# A minibinder against the C-deglycosylation enzyme beta subunit

The most distinctive residue of this site was a loop tryptophan, flanked by a cysteine and a proline. It belonged to the target, the C-deglycosylation enzyme beta subunit from Alphaproteobacteria, and the binder was a helical miniprotein of 67 residues. All structures and binding outcomes here were computed, and none was measured.

Target sequence: MLGKQFIELDRDRDGVTDHVAIPVFNQFLHPNHPLGWIRKLDVAIDGKSVPPERMAFVVRDQWIAFEHLASITDIWWYMHEEARIVIKGPPIPAGEHQVTCTFAVSLHVHTPNIDRDDCWPSLEQTITATLIAGTL

Starting binder: SPHYSKRQQAILKELDKVYDQGYALMDAYQSIVDEKGHPSDEDKQAFKDRHQELLEEKDALLEELNQ

Folding the sequences together gives this model.
């Protein structure tokens, strides 16, 4: 479900890495869903939680800040499709790192007009993988 | 394009069955929600337990496929 290597990004194109990305593949049992079905996405690197305000979810060049995921009804994440969890900040030190991702995915988008969200239990999936960081 | 071996094809067929069981689980639980309005704690736990079993089977098949 997670890729094997961090991806370094230079979004402001100044020659200095300003983001790192974790490749993630959609291998959920209810695979095709709008991004708003993702109710939780917690990320820890070497046991340290990454603050949500530093993260974005990226699929097919659609860049979604974590705080906005719950409102997305028209951007879908398809079965086996690669997405990226993009983290603002300096490069991760070279070597092996443990990454833990906790997803909670629903059957429907949580919106103010859907009163049945409390009927669906949290379907959490925790994935731990070793990812490699380093200069290419 | 890579050619799937007979072993890989068999694993992919088993994965399809696990995904079909996942859809069936979601449909069965939605029926409980529609009928009862608010499923019991026992209904929720049974759903979570079955979902976890299917996740473990899916993960094992994907690991085998990538060997």

In the starting model, the binder's two helices and their connecting loop gathered around target Cys119, Trp120 and Pro121. Farther along, the helices met a second target loop carrying Gln27, Leu29 and His30. Each mutant was made from the best binder so far, called the parent, and compared with it.

## The middle of the helical face

The first mutant changed binder histidine 51 to asparagine in helix 2, where the histidine had rested against target Leu29 and Leu123. Predicted binding was greatly enhanced, and this mutant became the parent.

Asn51 kept the Leu123 contact and formed a hydrogen bond to target His30. The compact amide probably suited that polar partner better than the ring had, enough to outweigh losses elsewhere, including the hydrogen bond from binder Tyr19 to the target Gln27 backbone.

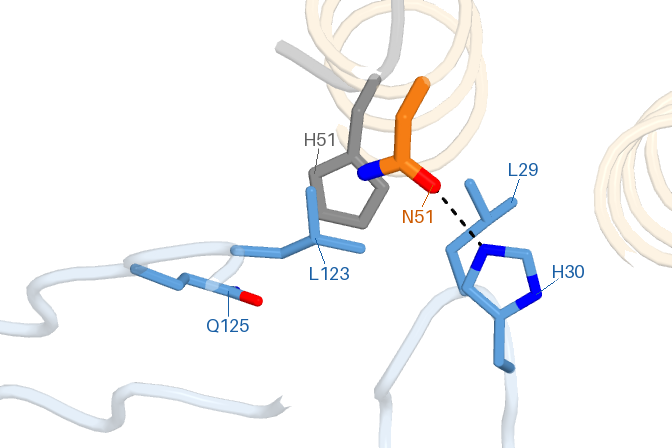
Histidine 51 to asparagine, with the old side chain gray, the new one orange, and target Leu29, His30, Leu123 and Gln125 blue. Throughout, dashed lines are the polar contacts of just the one model drawn; the text counts only contacts that most of the models share.

Next, glycine 37 to methionine was paired with asparagine 51 to phenylalanine. The glycine, in the binder's loop, had only grazed target Cys119, while the asparagine bonded to target His30. Against the parent, predicted binding was judged far worse.

The mutant could not be placed reliably on the target. Phenylalanine could not have made the amide's hydrogen bond, but losing a flexible loop glycine may also have hurt.

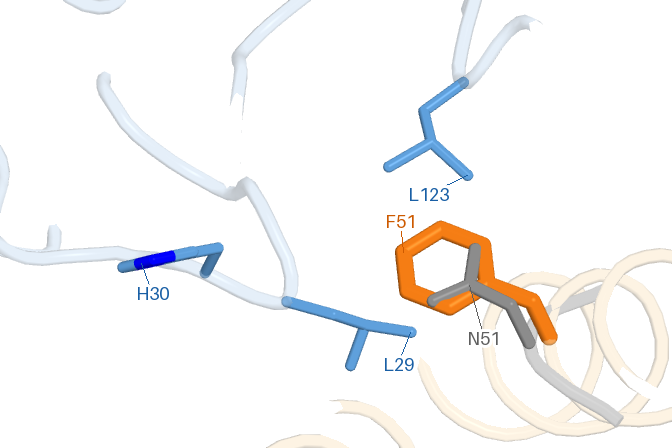
Asparagine 51 to phenylalanine, beside target Leu29, His30 and Leu123.

Methionine 26 to tyrosine came with asparagine 51 to isoleucine. The methionine, in helix 1, had lain against target Trp37, Leu107 and Trp120, and the asparagine against target His30 and Leu123. This mutant showed sharply reduced binding in the prediction.

No dependable arrangement emerged. Crowding by the rigid tyrosine and loss of the polar group at 51 were both plausible causes.

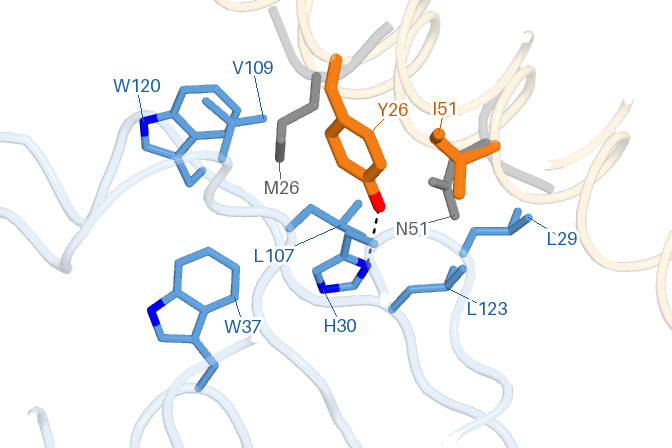
Methionine 26 to tyrosine and asparagine 51 to isoleucine, among target His30, Trp37, Leu107, Trp120 and Leu123.

In helix 2, phenylalanine 47 to tyrosine was combined with leucine 55 to phenylalanine. Phe47 had touched target Leu107, Pro121 and Leu123, and Leu55 had touched target Gln125. What the pair did, basically, was cut predicted binding severely.

Tyr47 lost Leu107, while Phe55 kept Gln125 and reached target Met1. A hydroxyl may have been unwelcome in the greasy patch around 47, although the added bulk at 55 could also have been responsible.

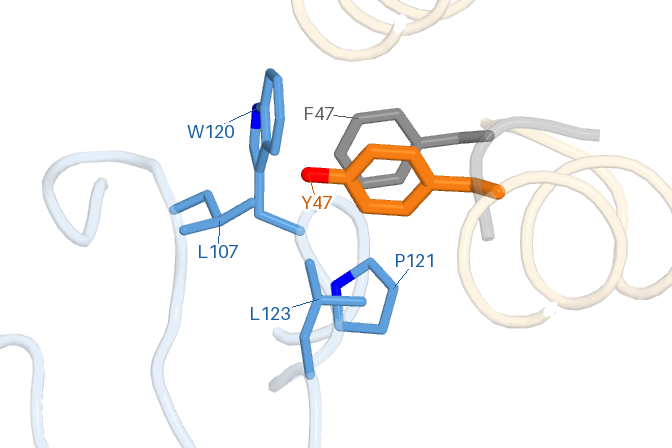
Phenylalanine 47 to tyrosine, with target Leu107, Trp120, Pro121 and Leu123.

## Around the tryptophan loop

Tyrosine 29 to tryptophan and lysine 44 to tryptophan altered both binder helices. Tyr29 had hydrogen-bonded to the target Cys119 backbone and leaned on Trp120 and Pro121, while Lys44 had bonded to the target Asp118 backbone. The mutant was expected to bind far less avidly than the parent.

Its position on the target was uncertain. Two indole rings may simply have been too much to fit around this loop.

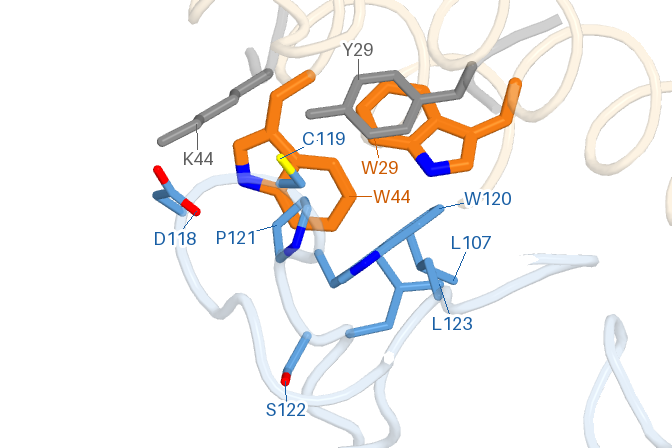
Tyrosine 29 to tryptophan and lysine 44 to tryptophan, around target Asp118, Cys119, Trp120 and Pro121.

Valine 33 to isoleucine was examined together with leucine 55 to aspartate. The valine, in helix 1, had contacted target Cys119 and Trp120, and the leucine target Gln125. Modelled binding was enhanced, and both replacements passed into the new parent.

Ile33 kept the valine's partners, while Asp55 only brushed target Leu29 and Gln125. Binder His38 gained a hydrogen bond to target Asp118, and binder Phe47 reached target Trp120. Isoleucine's extra carbon perhaps tightened the fit, but neither replacement was tested alone.

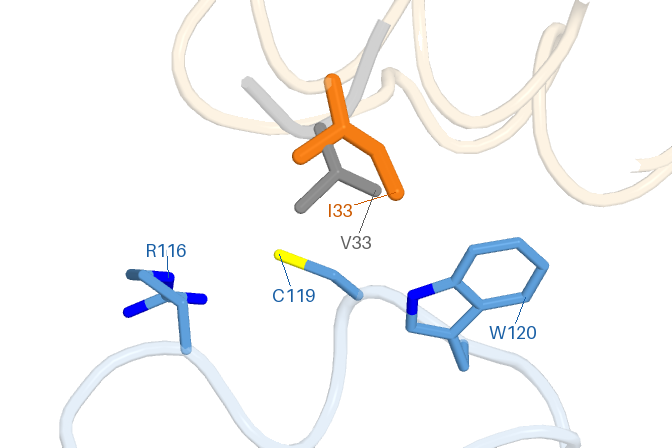
Valine 33 to isoleucine, near target Arg116, Cys119 and Trp120.

Histidine 38 to tryptophan changed the binder loop residue that now bonded to target Asp118 and touched Cys119. Its computed binding was judged worse than the parent's.

Trp38 spread over target Arg116, Asp118 and Cys119 without the hydrogen bond. Binder Met26 also lost target Trp37, and binder Phe47 lost target Leu123. Broader contact at the rim apparently did not repay those losses.

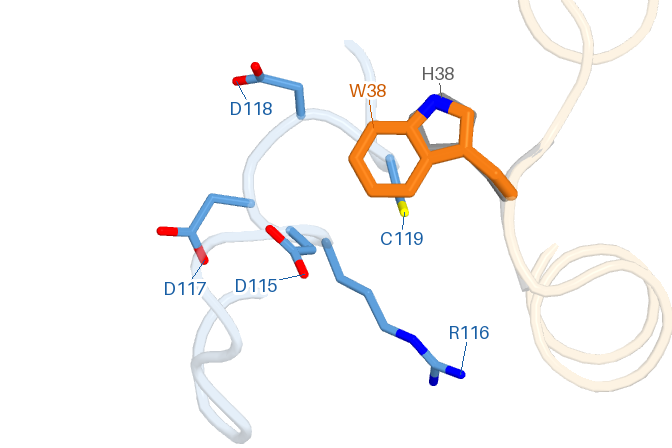
Histidine 38 to tryptophan, alongside target Arg116, Asp118 and Cys119.

Tyrosine 29 to phenylalanine and lysine 44 to arginine replaced the side chains bonded to the target backbone at Cys119 and Asp118, respectively. The mutant showed essentially unchanged predicted binding, and the parent was kept.

Phe29 still lay against target Trp120 and Pro121, and Arg44 touched Pro121. The backbone hydrogen bonds were gone, which suggested that they had contributed little.

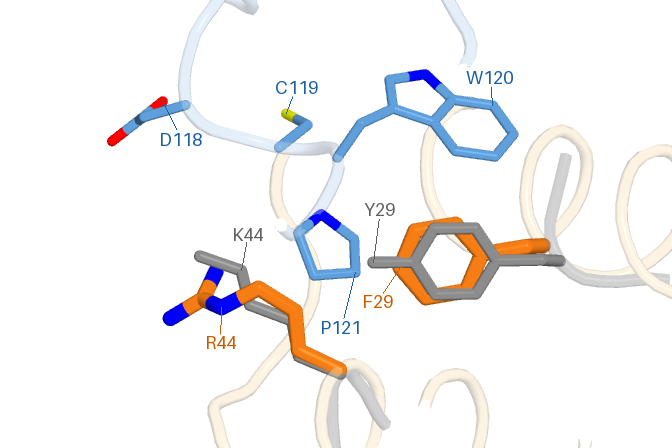
Tyrosine 29 to phenylalanine and lysine 44 to arginine, with target Asp118 through Pro121.

Tyrosine 29 to arginine was then coupled with leucine 54 to phenylalanine. The tyrosine had engaged target Cys119 through Pro121, and the leucine, in helix 2, had touched target Leu29. What these replacements did was reduce expected binding drastically.

No trustworthy complex was obtained. A flexible, charged arginine was probably a poor substitute for the ring, though the larger residue at 54 may have shared the blame.

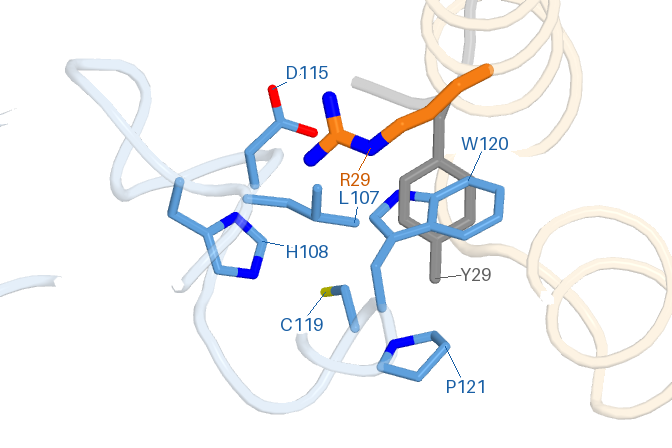
Tyrosine 29 to arginine, near target Leu107, Cys119, Trp120 and Pro121.

Tyrosine 29 to phenylalanine was also made alone, removing just the hydroxyl that bonded to target Cys119. This mutant was predicted to bind about as well as the parent, which stayed in place.

The ring retained target Trp120 and Pro121. This isolated comparison indicated that the hydroxyl was dispensable, and implied that the earlier arginine at 44 had been roughly neutral too.

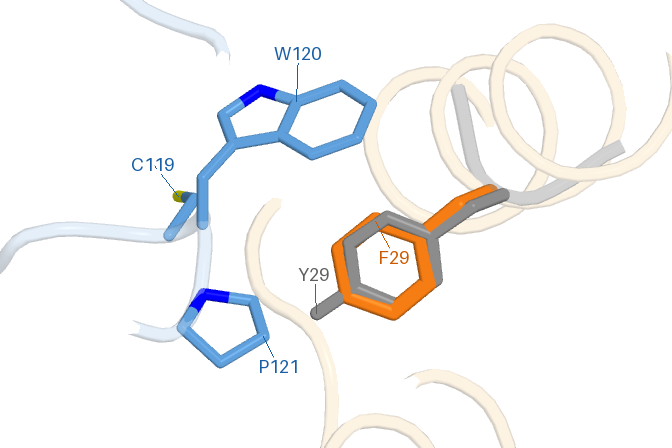
Tyrosine 29 to phenylalanine, against target Cys119, Trp120 and Pro121.

## The Trp37 patch and the edges of the site

Methionine 26 to valine was examined with lysine 48 to methionine. In this parent, Met26 had touched target His30, Trp37 and Leu107, and Lys48, in helix 2, target Pro121. Predicted binding was largely unaffected, and neither replacement was kept.

Val26 met target His30 and Trp120, while Met48 added target Leu123 as binder Phe47 lost it. The gains and losses may have cancelled.

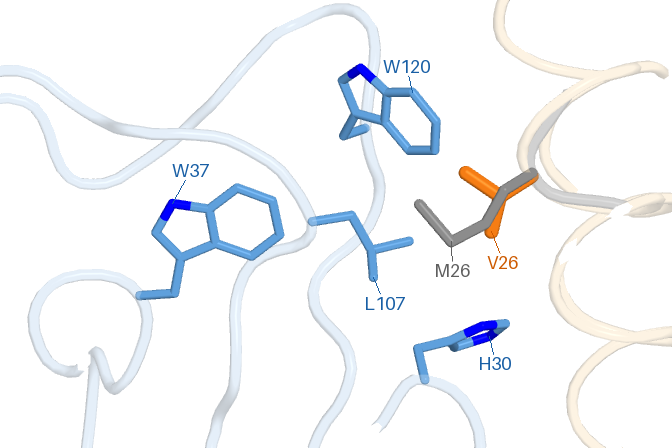
Methionine 26 to valine, among target His30, Trp37, Leu107 and Trp120.

Methionine 26 to lysine changed the same contact residue, this time alongside leucine 62 to lysine, where helix 2 had rested on target Gln27. Computed binding was judged better, and the double mutant became the parent.

Lys26 lay against target Trp37, Leu107 and Trp120, while Lys62 only skimmed target Gln27 and His80. Lysine offers a hydrocarbon stem and a positive tip that can interact favorably with tryptophan rings. That might explain the gain, but the replacement at 62 could also have contributed.

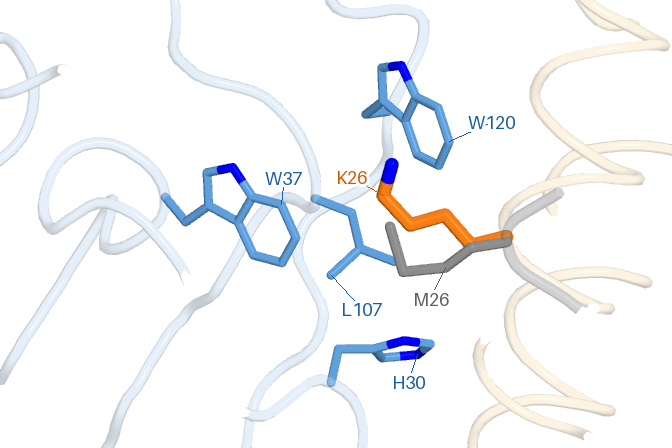
Methionine 26 to lysine, with target His30, Trp37, Leu107 and Trp120.

Aspartate 59 to asparagine removed a charge from a helix 2 position with no persistent target partner. The mutant showed about the same modelled binding and was not carried forward. Asn59 found no lasting partner either, which probably explained the indifference.

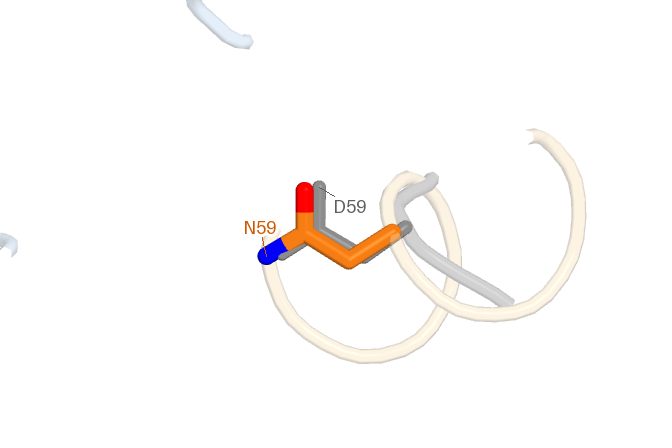
Aspartate 59 to asparagine, with no target residue near enough to be drawn.

Proline 39 to phenylalanine came with lysine 44 to tyrosine. The proline, in the binder's loop, had sat against target Cys119, and the lysine by now only grazed target Asp118, Cys119 and Pro121. Basically, the pair lowered predicted binding by a wide margin.

Phe39 reached target Cys119, Trp120 and Pro121, and Tyr44 touched Pro121, but the binder shifted. Its Tyr29 lost the Cys119 bond and the Pro121 contact, and its His38 left Cys119. The new rings seemed to have displaced the existing grip.

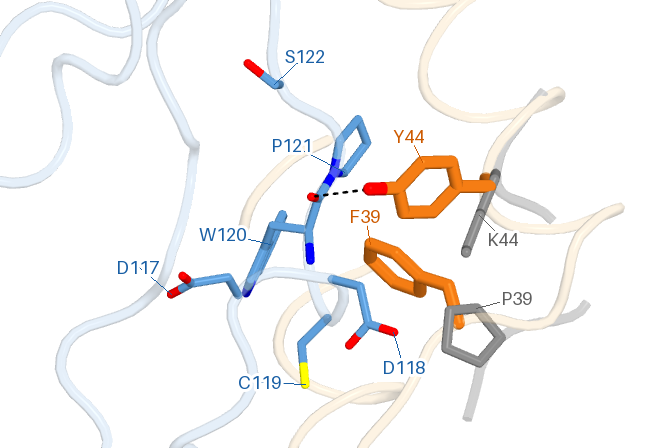
Proline 39 to phenylalanine and lysine 44 to tyrosine, around target Asp118 through Pro121.

## Across the site from His30 to Trp120

Asparagine 51 to tyrosine was paired with lysine 62 to phenylalanine. The asparagine had bonded to target His30 and touched Leu123, while the lysine had made glancing contact with target Gln27 and His80. The mutant was expected to bind much less avidly than the parent.

Tyr51 bonded to the His30 backbone instead and met target Leu29 and Leu107, while Phe62 settled on Gln27 and His80. Binder Tyr19 gained contacts, but binder Lys26, Phe47 and Leu54 lost target Trp37, Leu123 and Leu29, respectively. The added bulk probably disturbed the central packing.

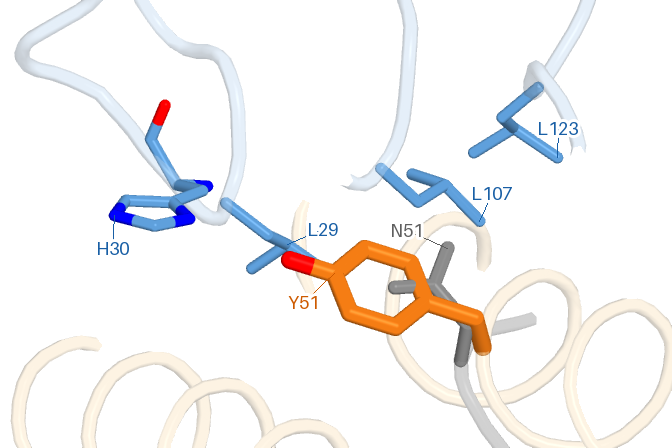
Asparagine 51 to tyrosine, beside target Leu29, His30, Leu107 and Leu123.

Asparagine 51 to isoleucine was examined with aspartate 55 to tyrosine. In the parent, these residues had hydrogen-bonded to target His30 and Gln125, respectively. Predicted binding was greatly diminished.

Ile51 touched only target Leu107. Tyr55 covered target Phe28, Leu29, Leu123 and Gln125 and bonded to the Leu29 backbone, while binder Lys26 traded target Trp37 and Trp120 for other partners. The new contacts apparently could not replace the old arrangement.

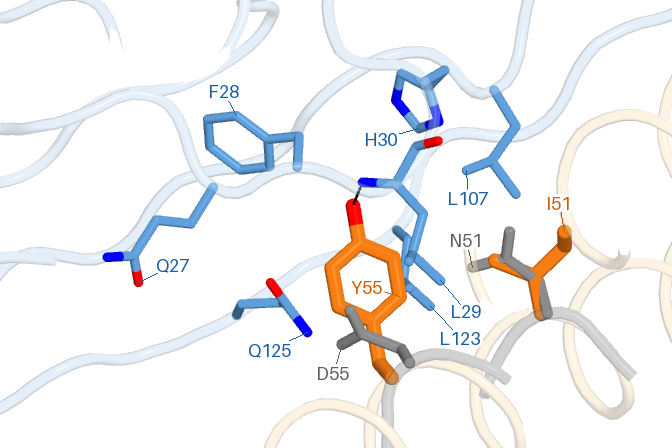
Asparagine 51 to isoleucine and aspartate 55 to tyrosine, with target Leu29, His30, Leu107, Leu123 and Gln125.

Glycine 22 to threonine and tyrosine 29 to methionine both fell in helix 1. The glycine had scarcely reached target His30, and the tyrosine had held target Cys119, Trp120 and Pro121. Against the parent, computed binding was judged far worse.

There was no reliable placement from which to read contacts. Threonine may have crowded His30, or methionine may have lacked the flat surface that suited the target loop.

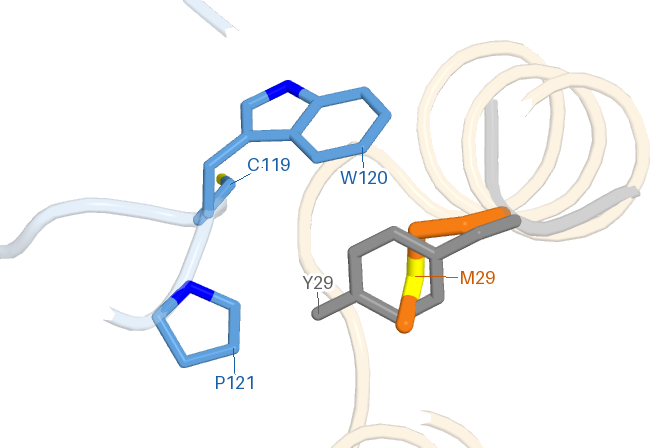
Tyrosine 29 to methionine, laid onto the parent's pose beside target Cys119, Trp120 and Pro121.

## The whole interface

The best design carried histidine 51 to asparagine, valine 33 to isoleucine, leucine 55 to aspartate, methionine 26 to lysine and leucine 62 to lysine. Its interface was modelled with confidence, and its predicted binding was far better than that of the starting binder.

Final binder: SPHYSKRQQAILKELDKVYDQGYALKDAYQSIIDEKGHPSDEDKQAFKDRNQELDEEKDALKEELNQ

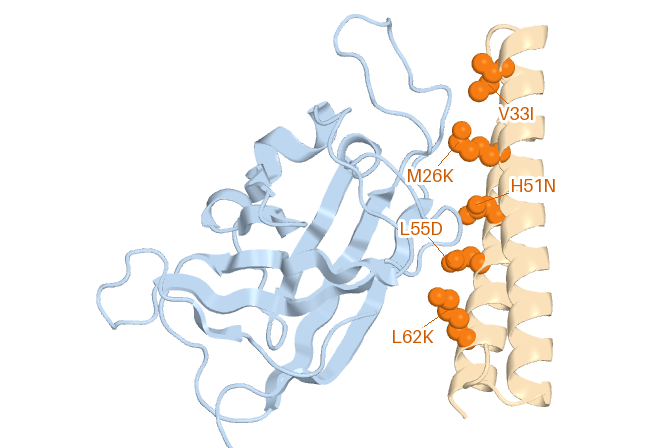
The final complex, with the target pale blue, the binder pale orange and the side chains that differ from the start as orange spheres.

The predictions most clearly favored a compact polar side chain at binder position 51, facing target His30. Asparagine there was the only replacement to improve predicted binding on its own. Around target Trp120 and Pro121, they favored tyrosine or phenylalanine at binder position 29, supported by the retained Phe47, His38 and Pro39. Binder Tyr19, Leu54 and Lys58 held the other end, around target Gln27 and Leu29.

The favored design also had isoleucine at 33 against the tryptophan loop, aspartate at 55 toward target Gln125, lysine at 26 against target Trp37 and Trp120, and lysine at the edge at 62. The evidence for these came only from paired replacements.

The main thing to avoid was added aromatic bulk. Every mutant that introduced or enlarged an aromatic side chain was predicted to bind less well, even when it made new contacts, although most carried a second replacement. Overall, the predictions favored keeping the existing rings against the tryptophan loop and making modest changes of size and polarity around them.